The target was a MarR family winged helix-turn-helix transcriptional regulator from Flavobacteriaceae.

Target sequence: MNVSTKKIKNELPLEIELGRTVSRFHWTLQNKSNRLLKPLGITTEHMRLLTLISYNEGCDQRFLVEETLKAKSGITALLDTMSKAGLLARVPSQKDGRTNLIYLTAKGKELQEKSIKVLIEAGESIIGDEDRDVLKKAIEQIQLFTERMLKSL

Starting minibinder sequence: ELLTAAFAALSDEDQDAIRKLLGILIEAGVDPSEISEVLQFLIRLLNSPDPEDRRFARRFLRAAADADSEAELRRLLRRLRRYRRRRRRRRRR

Backbone model:
Amino acid sequence: MNVSTKKIKNELPLEIELGRTVSRFHWTLQNKSNRLLKPLGITTEHMRLLTLISYNEGCDQRFLVEETLKAKSGITALLDTMSKAGLLARVPSQKDGRTNLIYLTAKGKELQEKSIKVLIEAGESIIGDEDRDVLKKAIEQIQLFTERMLKSL
Amino acid sequence: ELLTAAFAALSDEDQDAIRKLLGILIEAGVDPSEISEVLQFLIRLLNSPDPEDRRFARRFLRAAADADSEAELRRLLRRLRRYRRRRRRRRRR
């Protein structure tokens, strides 16, 4: 009912609190987004790949695995499904015939744009304009921490 | 990869034309290796400092979008390959 949790005197260490907070945000957003995307016939996983590819056309599967942190087999399955749906193509690299490069079709780009519009509209009801600078800094900080953790592995 | 940056450097209009061509080549059953050659060469032509290269690429993209048959598309692809050979001779290595 209330989202406040300030009654706890012994707060979690920041490292644990950050992970818990981001995880709850992620799953809440994913569940809501999947409901909103259902009329378009895609999931948030499809939309995430469409968006990532739309900014990086000509990338390979390794790039997608690295950027999503998903298992390689999971990325392959998503790419197979999306290719069957005519949203993208995988074409062999001329430099290395074993590597496939990934491009969106016009259908895939259109669906990416529709899906983003749906999610932006929903997000605008939650995030007001008045704190955009604070939000931008928070995003940058989470990205920085993510990169540090990737390097420490 | 370098091709990611080269594609990103294209105008929105040229990117959309490339995406449209990709769908056309897939629907026509063009071999993936040939699709790769065509896409990469066209991206290179659209980024070329030579205005003849850019004009040729845009004319090819328009003609492919308007092609009424697989036979017409195959003729366009042969024309593209001939242009690539002529271009390589001009550059000499």

All structures and binding effects described here were predicted by computation, and none was measured in a laboratory.

## Round 1: L22M

Edited by L22M, the binder was predicted to bind less strongly than the starting design. Leu22, in the binder's second helix, had rested against target Ala89, Tyr103 and Thr105, while the variant could not be placed reliably on the target. Methionine is also hydrophobic, but its flexible, unbranched chain may have filled this spot less snugly. The starting design remained the running best.

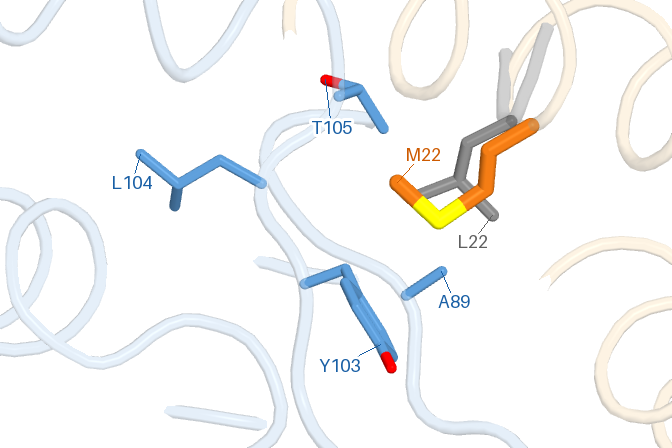
L22M near target Ala89, Tyr103 and Thr105, with the old side chain in gray, the new one in orange and target residues in blue. In every panel, a dashed line is a polar contact in that particular model; the text counts only contacts that most of the models share.

## Round 2: R19E

The R19E variant, set against the running best, was the weaker predicted binder and was dropped. Arg19, also in the second helix, had formed a salt bridge with target Glu57 and lain along Leu104, Thr105 and Lys109. No dependable complex emerged with glutamate. Reversing the charge could have eased repulsion from Lys109, but it probably cost more by setting an acid opposite Glu57.

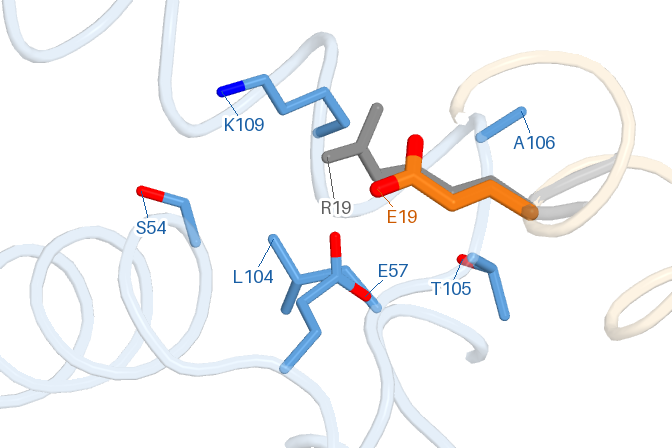
R19E laid onto the earlier pose, near target Glu57, Leu104, Thr105 and Lys109.

## Round 3: F7D and P32R

With F7D and P32R, the binder's predicted hold loosened, and neither was kept. Phe7 in the first helix had leaned on target Glu57, and Pro32 in the third on target Pro92. The variant's position was uncertain. An aspartate beside Glu57 may have been repelled, but its effect could not be separated from that of the arginine.

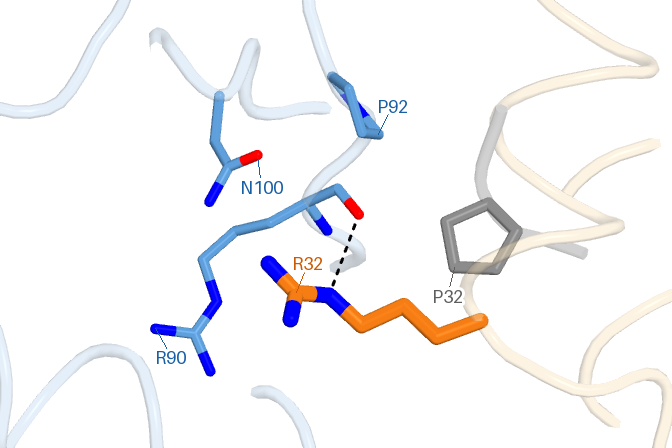
P32R near target Arg90, Pro92 and Asn100.

## Round 4: I26M

With I26M in place, the binder plausibly bound better, according to the prediction. Ile26 in the second helix had touched only target Ala89, whereas methionine also reached Leu88 and Thr105. Elsewhere, binder Phe7 gained contact with target Tyr103, and binder Arg19 formed a backbone-to-backbone hydrogen bond with target Ala106. The longer side chain seemed to cover more of the target's strand and settle the helix against it. This became the running best.

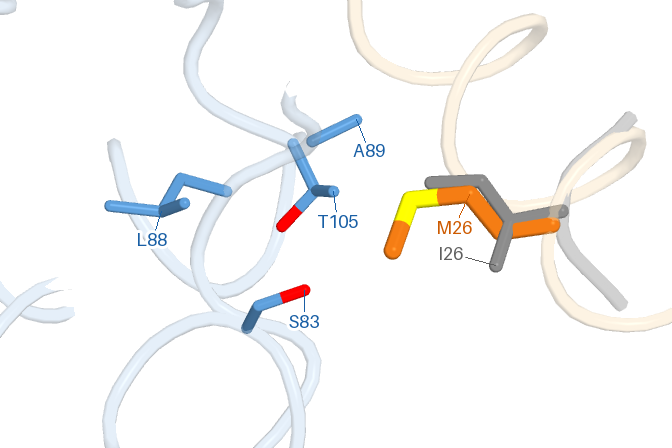
I26M near target Leu88, Ala89 and Thr105.

## Round 5: T4Q and S36G

Per the model, binding after T4Q and S36G moved upward, and both were carried forward. In the first helix, Thr4 had touched target Asn56, and glutamine met Gly58 in the same loop instead. In the third, Ser36 had contacted target Val91 and Pro92 and hydrogen-bonded to the Pro92 backbone, while glycine only grazed them. Binder Leu22 and Met26 also lost target Thr105, and binder Ile43 lost target Tyr103. These contacts, mostly losses, did not explain the gain.

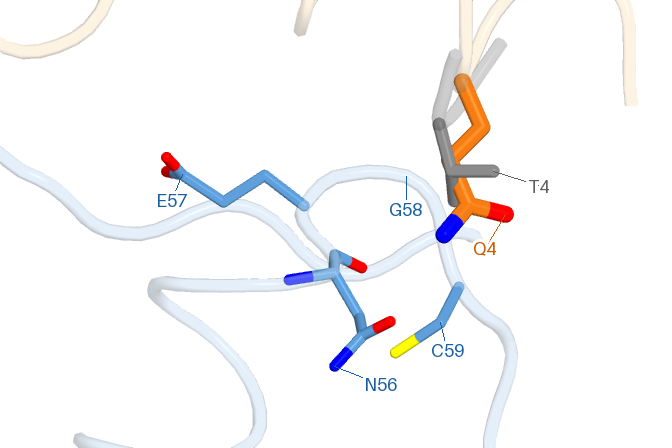
T4Q near target Asn56, Glu57, Gly58 and Cys59.

## Round 6: Q4K and E37Y

Given Q4K and E37Y, the binder was expected to bind far less strongly, so both were discarded. Gln4 had sat against target Gly58, and Glu37 in the third helix against target Gln94. No credible binding arrangement was found. The new charge or the bulky ring might have suited these loops poorly, but neither was tested alone.

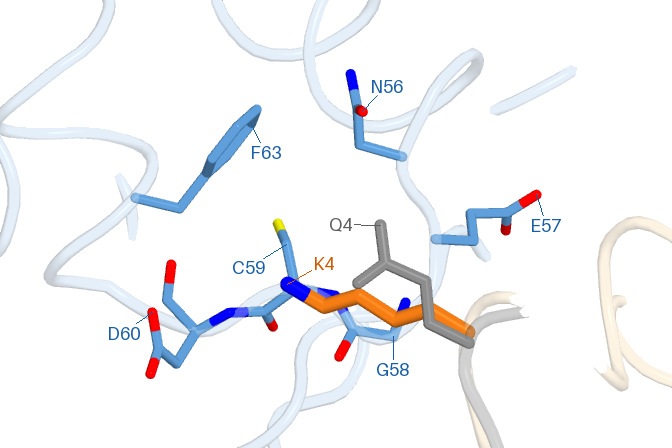
Q4K laid onto the earlier pose, near target Asn56, Gly58 and Asp60.

## Round 7: F7R, R19L, M26V and E37S

The variant carrying F7R, R19L, M26V and E37S bound far more weakly than the running best in the prediction, and was set aside. It had no reliable placement. Together the substitutions removed the ring lying on target Glu57 and Tyr103, the salt bridge to Glu57, the long side chain reaching Leu88 and Ala89, and the glutamate touching Gln94. Any of these losses could have contributed.

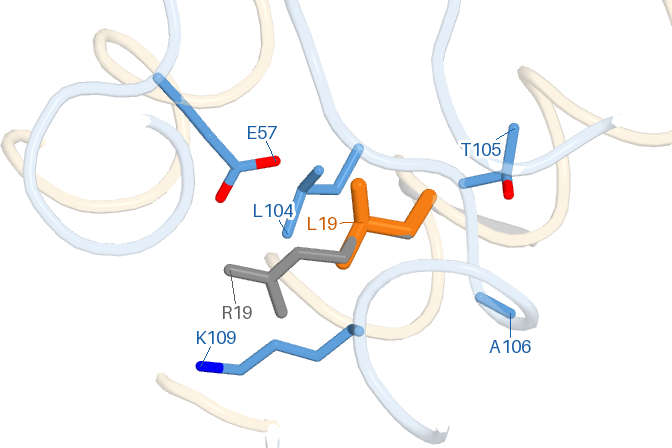
R19L laid onto the earlier pose, near target Glu57, Thr105 and Lys109.

## Round 8: R19L

With R19L alone, the modelled hold loosened sharply, and arginine stayed. Again no convincing complex formed, so this substitution was enough to produce a loss like that of round 7. Leucine could in principle mimic arginine's hydrocarbon stem against target Leu104 and Thr105, but it had no polar tip to offer Glu57. Hydrophobic packing alone was apparently insufficient here.

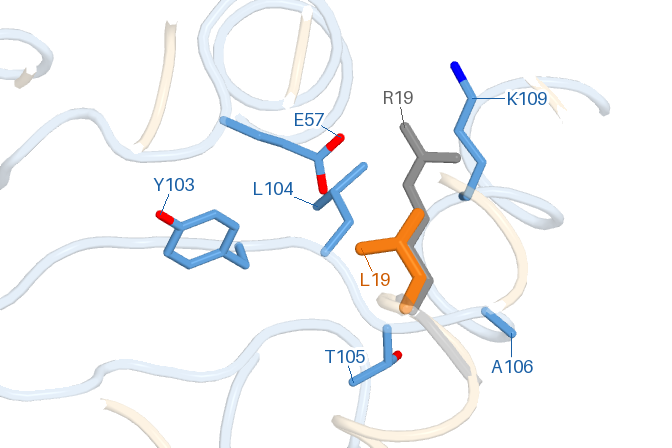
R19L laid onto the earlier pose, near target Glu57, Leu104, Thr105 and Ala106.

## Round 9: K20D and M26F

With K20D and M26F in place, the computed binding was much worse, and neither was retained. Binder Lys20 had only brushed target Ala106, while Met26 had lain on target Leu88 and Ala89. The variant could not be positioned with confidence. A rigid ring may have fitted less well than methionine, although aspartate, which tends to destabilize the middle of a helix, could also have been responsible.

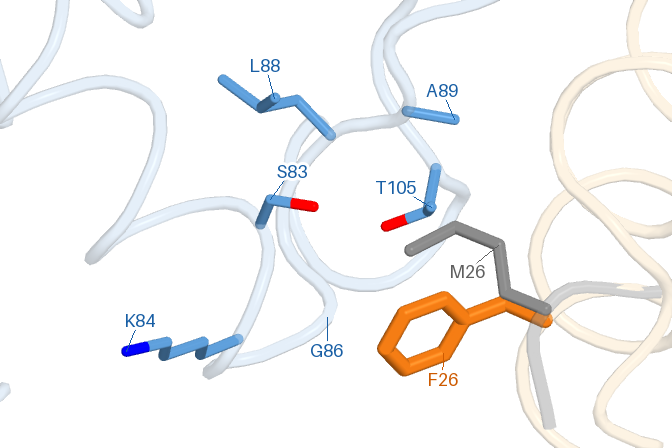
M26F near target Ser83, Leu88, Ala89 and Thr105.

## Round 10: L3V and G36I

Per the model, binding after L3V and G36I moved steeply downward, leaving the running best unchanged. Binder Leu3 had been marginally in touch with target Leu101 and Tyr103, and binder Gly36 with target Val91 and Pro92. The variant's placement was unresolved. Isoleucine may have crowded a close approach that accommodated serine and glycine, though valine's share was unknown.

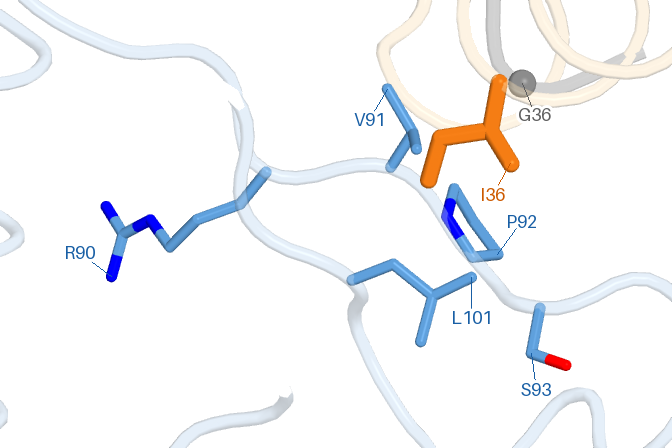
G36I laid onto the earlier pose, near target Val91, Pro92 and Ser93.

## Round 11: F7L

Edited by F7L, the binder was predicted to bind far less strongly. Phe7 had spanned target Glu57 and Tyr103, and with leucine no trustworthy complex remained. Because leucine is hydrophobic too, the loss suggested that the ring's reach and flat face mattered. Phenylalanine was retained.

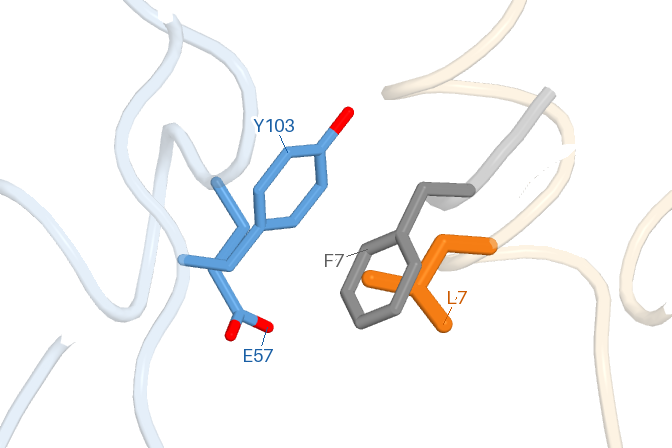
F7L near target Glu57 and Tyr103.

## Round 12: L2S and Q40S

The L2S and Q40S variant was the tighter predicted binder and replaced the running best. Near the binder's N-terminus, Leu2 had made no lasting contact, and serine just reached target Lys95. In the third helix, shortening Gln40 to serine weakened its contact with target Gln94. Meanwhile binder Gln4 picked up target Cys59, and binder Leu22 and Ile43 regained target Thr105 and Tyr103, respectively. The smaller side chains may have let the binder seat more closely, but neither could be credited alone.

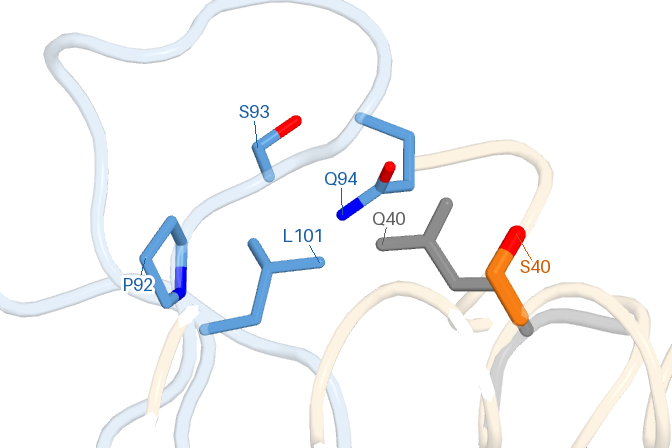
Q40S near target Pro92, Ser93, Gln94 and Leu101.

## Round 13: R19Y and G23T

With R19Y and G23T, the predicted hold loosened greatly, and both were rejected. Arg19 had supplied the salt bridge to target Glu57, and Gly23, a helical turn away, had skimmed target Thr105. The variant found no well-defined position. Losing the salt bridge was a likely cause, and threonine may also have obstructed the helix's approach.

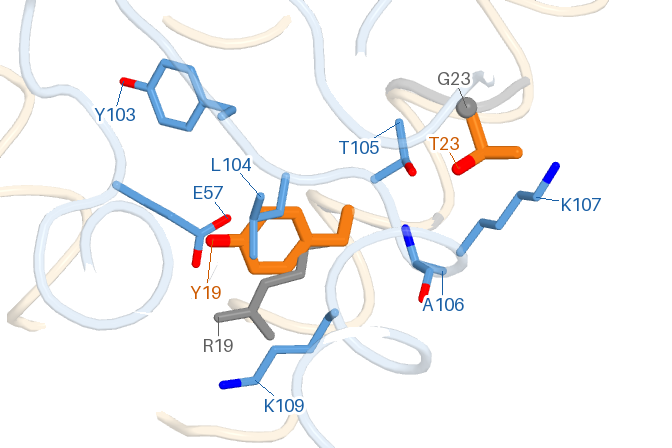
R19Y and G23T laid onto the earlier pose, near target Glu57, Thr105, Ala106 and Lys109.

## Round 14: L3E and P32Q

With L3E and P32Q in place, the binder plausibly bound better in the model, and this became the running best. Leu3 had hardly engaged the target, whereas glutamate hydrogen-bonded to target Ser93 and lay against Lys95 and Leu101. Pro32 by now only grazed target Arg90, Val91 and Pro92, and glutamine formed a hydrogen bond to the Arg90 backbone. Binder Gln4 traded its contact with target Cys59 for a hydrogen bond to Asn56, and binder Ser40 settled against target Gln94. Both substitutions gave polar target groups a partner, so either could have helped.

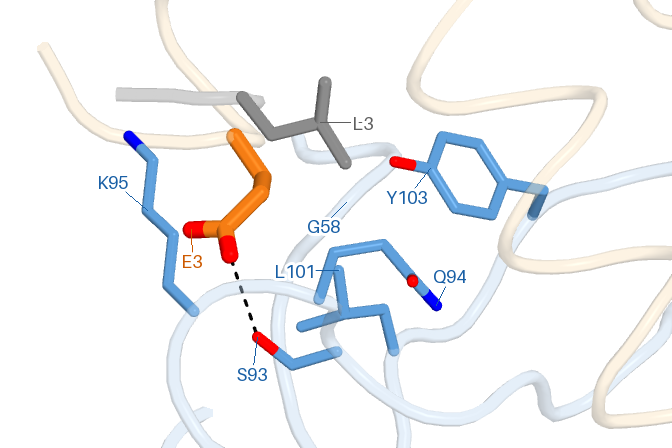
L3E near target Ser93, Gln94, Lys95 and Leu101.

## Round 15: L22F

Per the model, binding after L22F moved far downward, so leucine stayed. Phenylalanine kept target Ala89 and Tyr103 but exchanged Thr105 for Val91. Around it, binder Arg19 and Gln32 lost their hydrogen bonds to the backbone of target Ala106 and Arg90, respectively, and binder Met26 lost target Leu88. The ring seemed to displace its neighbors. Together with round 1, this suggested a site matched to leucine's shape.

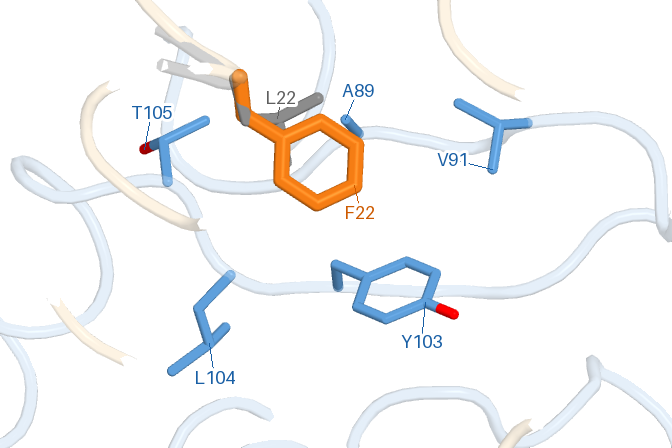
L22F near target Ala89, Val91, Tyr103 and Thr105.

## Round 16: Q15K, D31S, S33K and I35M

Given Q15K, D31S, S33K and I35M, the binder was expected to bind more strongly, and all four were carried forward. Binder positions 15 and 31 had no persistent target contact before or after. Ser33 had brushed target Pro92 and Gln94, and lysine brushed only Pro92. Met35 rested on target Val91, as isoleucine had. Binder Gln4 regained target Cys59, but binder Gln32 lost its hydrogen bond, and binder Glu37 and Ile43 drew away from target Gln94 and Tyr103. The contacts offered no clear reason for the improvement.

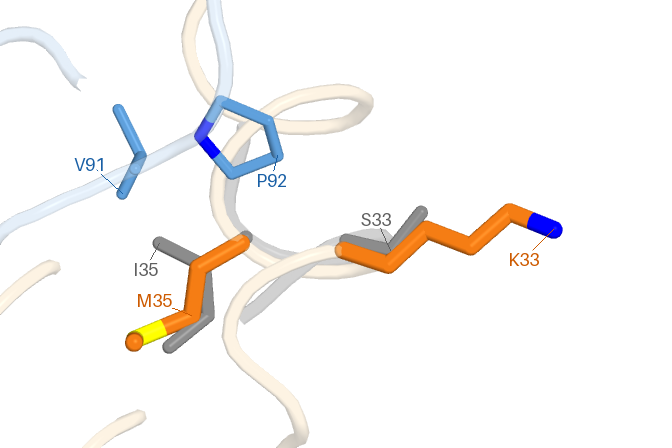
I35M and S33K near target Val91 and Pro92.

## Round 17: E1T, E3D, R19N and L22M

The variant with E1T, E3D, R19N and L22M was a weaker predicted binder than the running best and was not kept. The backbone of binder Glu1 had hydrogen-bonded to target Lys95, while Thr1 bonded to the target Gly58 backbone. Asp3 formed a salt bridge with Lys95 and kept Leu101, but gave up glutamate's hydrogen bonds to target Ser93 and the Gln94 backbone. Binder Ser2 gained a hydrogen bond to Lys95, and binder Gln4 lost packing against target Asn56.

Asn19 replaced the salt bridge to target Glu57 with a hydrogen bond, bonded to the Leu104 backbone and kept the backbone link to Ala106. This polar pairing may explain why a defined complex survived, unlike with the other replacements for Arg19. Met22 held target Tyr103 but lost Ala89, consistent with the poorer fit inferred in round 1, though no single cause was isolated.

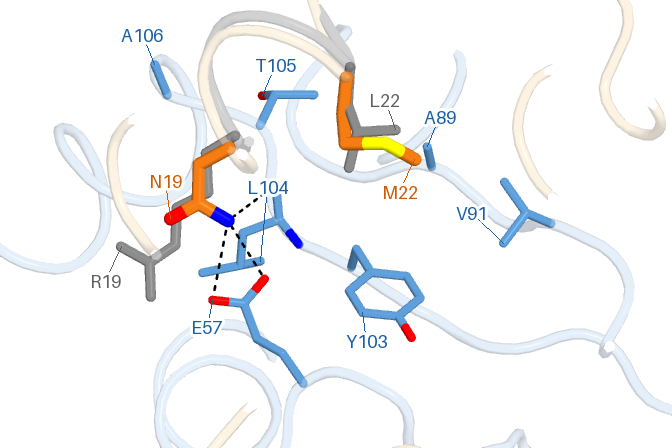
R19N and L22M near target Glu57, Ala89, Tyr103, Leu104 and Ala106.

## Round 18: K20S and E37D

With K20S and E37D, the predicted hold was essentially unchanged, and the running best stood. Ser20, like lysine before it, scarcely reached target Ala106. Asp37 formed a hydrogen bond to target Gln94, which glutamate had only grazed. Such a bond at the interface's edge may have gained little over bonding to water.

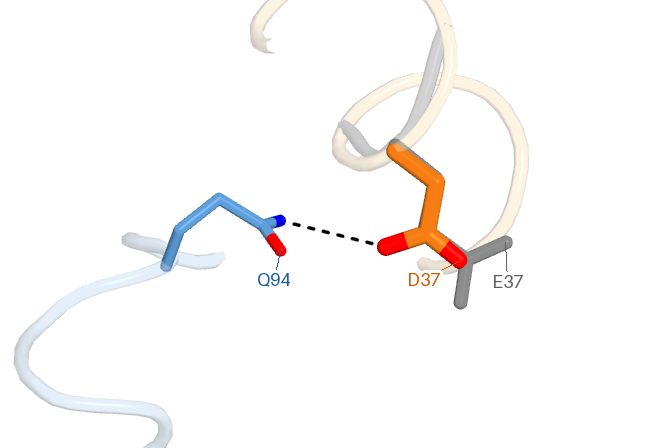
E37D near target Gln94.

## The final design

The best design overall came from round 16 and was predicted to bind far better than the start, with a confidently modelled interface. It carried L2S, L3E, T4Q, Q15K, I26M, D31S, P32Q, S33K, I35M, S36G and Q40S.

Final sequence: ESEQAAFAALSDEDKDAIRKLLGILMEAGVSQKEMGEVLSFLIRLLNSPDPEDRRFARRFLRAAADADSEAELRRLLRRLRRYRRRRRRRRRR

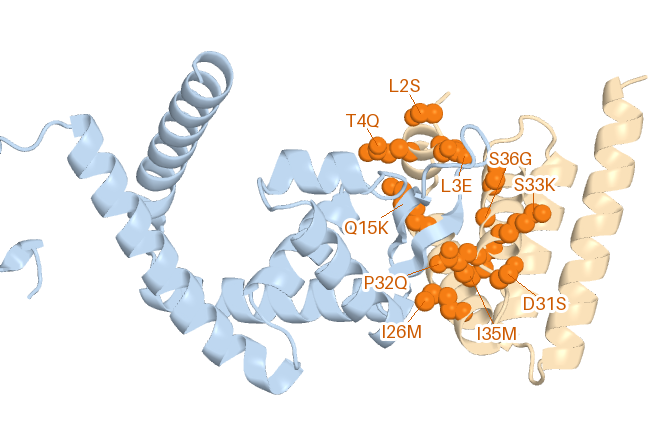
The whole final complex, with the target in pale blue, the binder in pale orange and the side chains that differ from the start as orange spheres.

## What the predictions favored

The predictions favored hydrophobic side chains of particular shapes over the target's strands. These were phenylalanine at binder position 7 against target Tyr103 and Glu57, leucine at 22 against Ala89 and Tyr103, and methionine at 26 against Leu88 and Ala89. Binder Met35 on target Val91 and binder Leu39 on target Tyr103 completed the patch. Beside it, position 19 did best as arginine, pairing with target Glu57 while lying along Leu104 to Ala106.

At the target's loops, the preferred design used polar residues, with binder Glu3 at Ser93 to Lys95, Gln4 at Asn56 to Cys59, and Ser40 at Gln94. Position 36, facing target Val91 and Pro92, stayed small. These choices arrived in pairs of substitutions, so their individual value was less certain.

The clearest things to avoid were an acidic or purely hydrophobic residue at binder position 19, leucine in place of the ring at 7, and methionine or phenylalanine at 22. Added bulk at 23 or 36 and a ring at 26 were also suspect, although they were tried only in combination.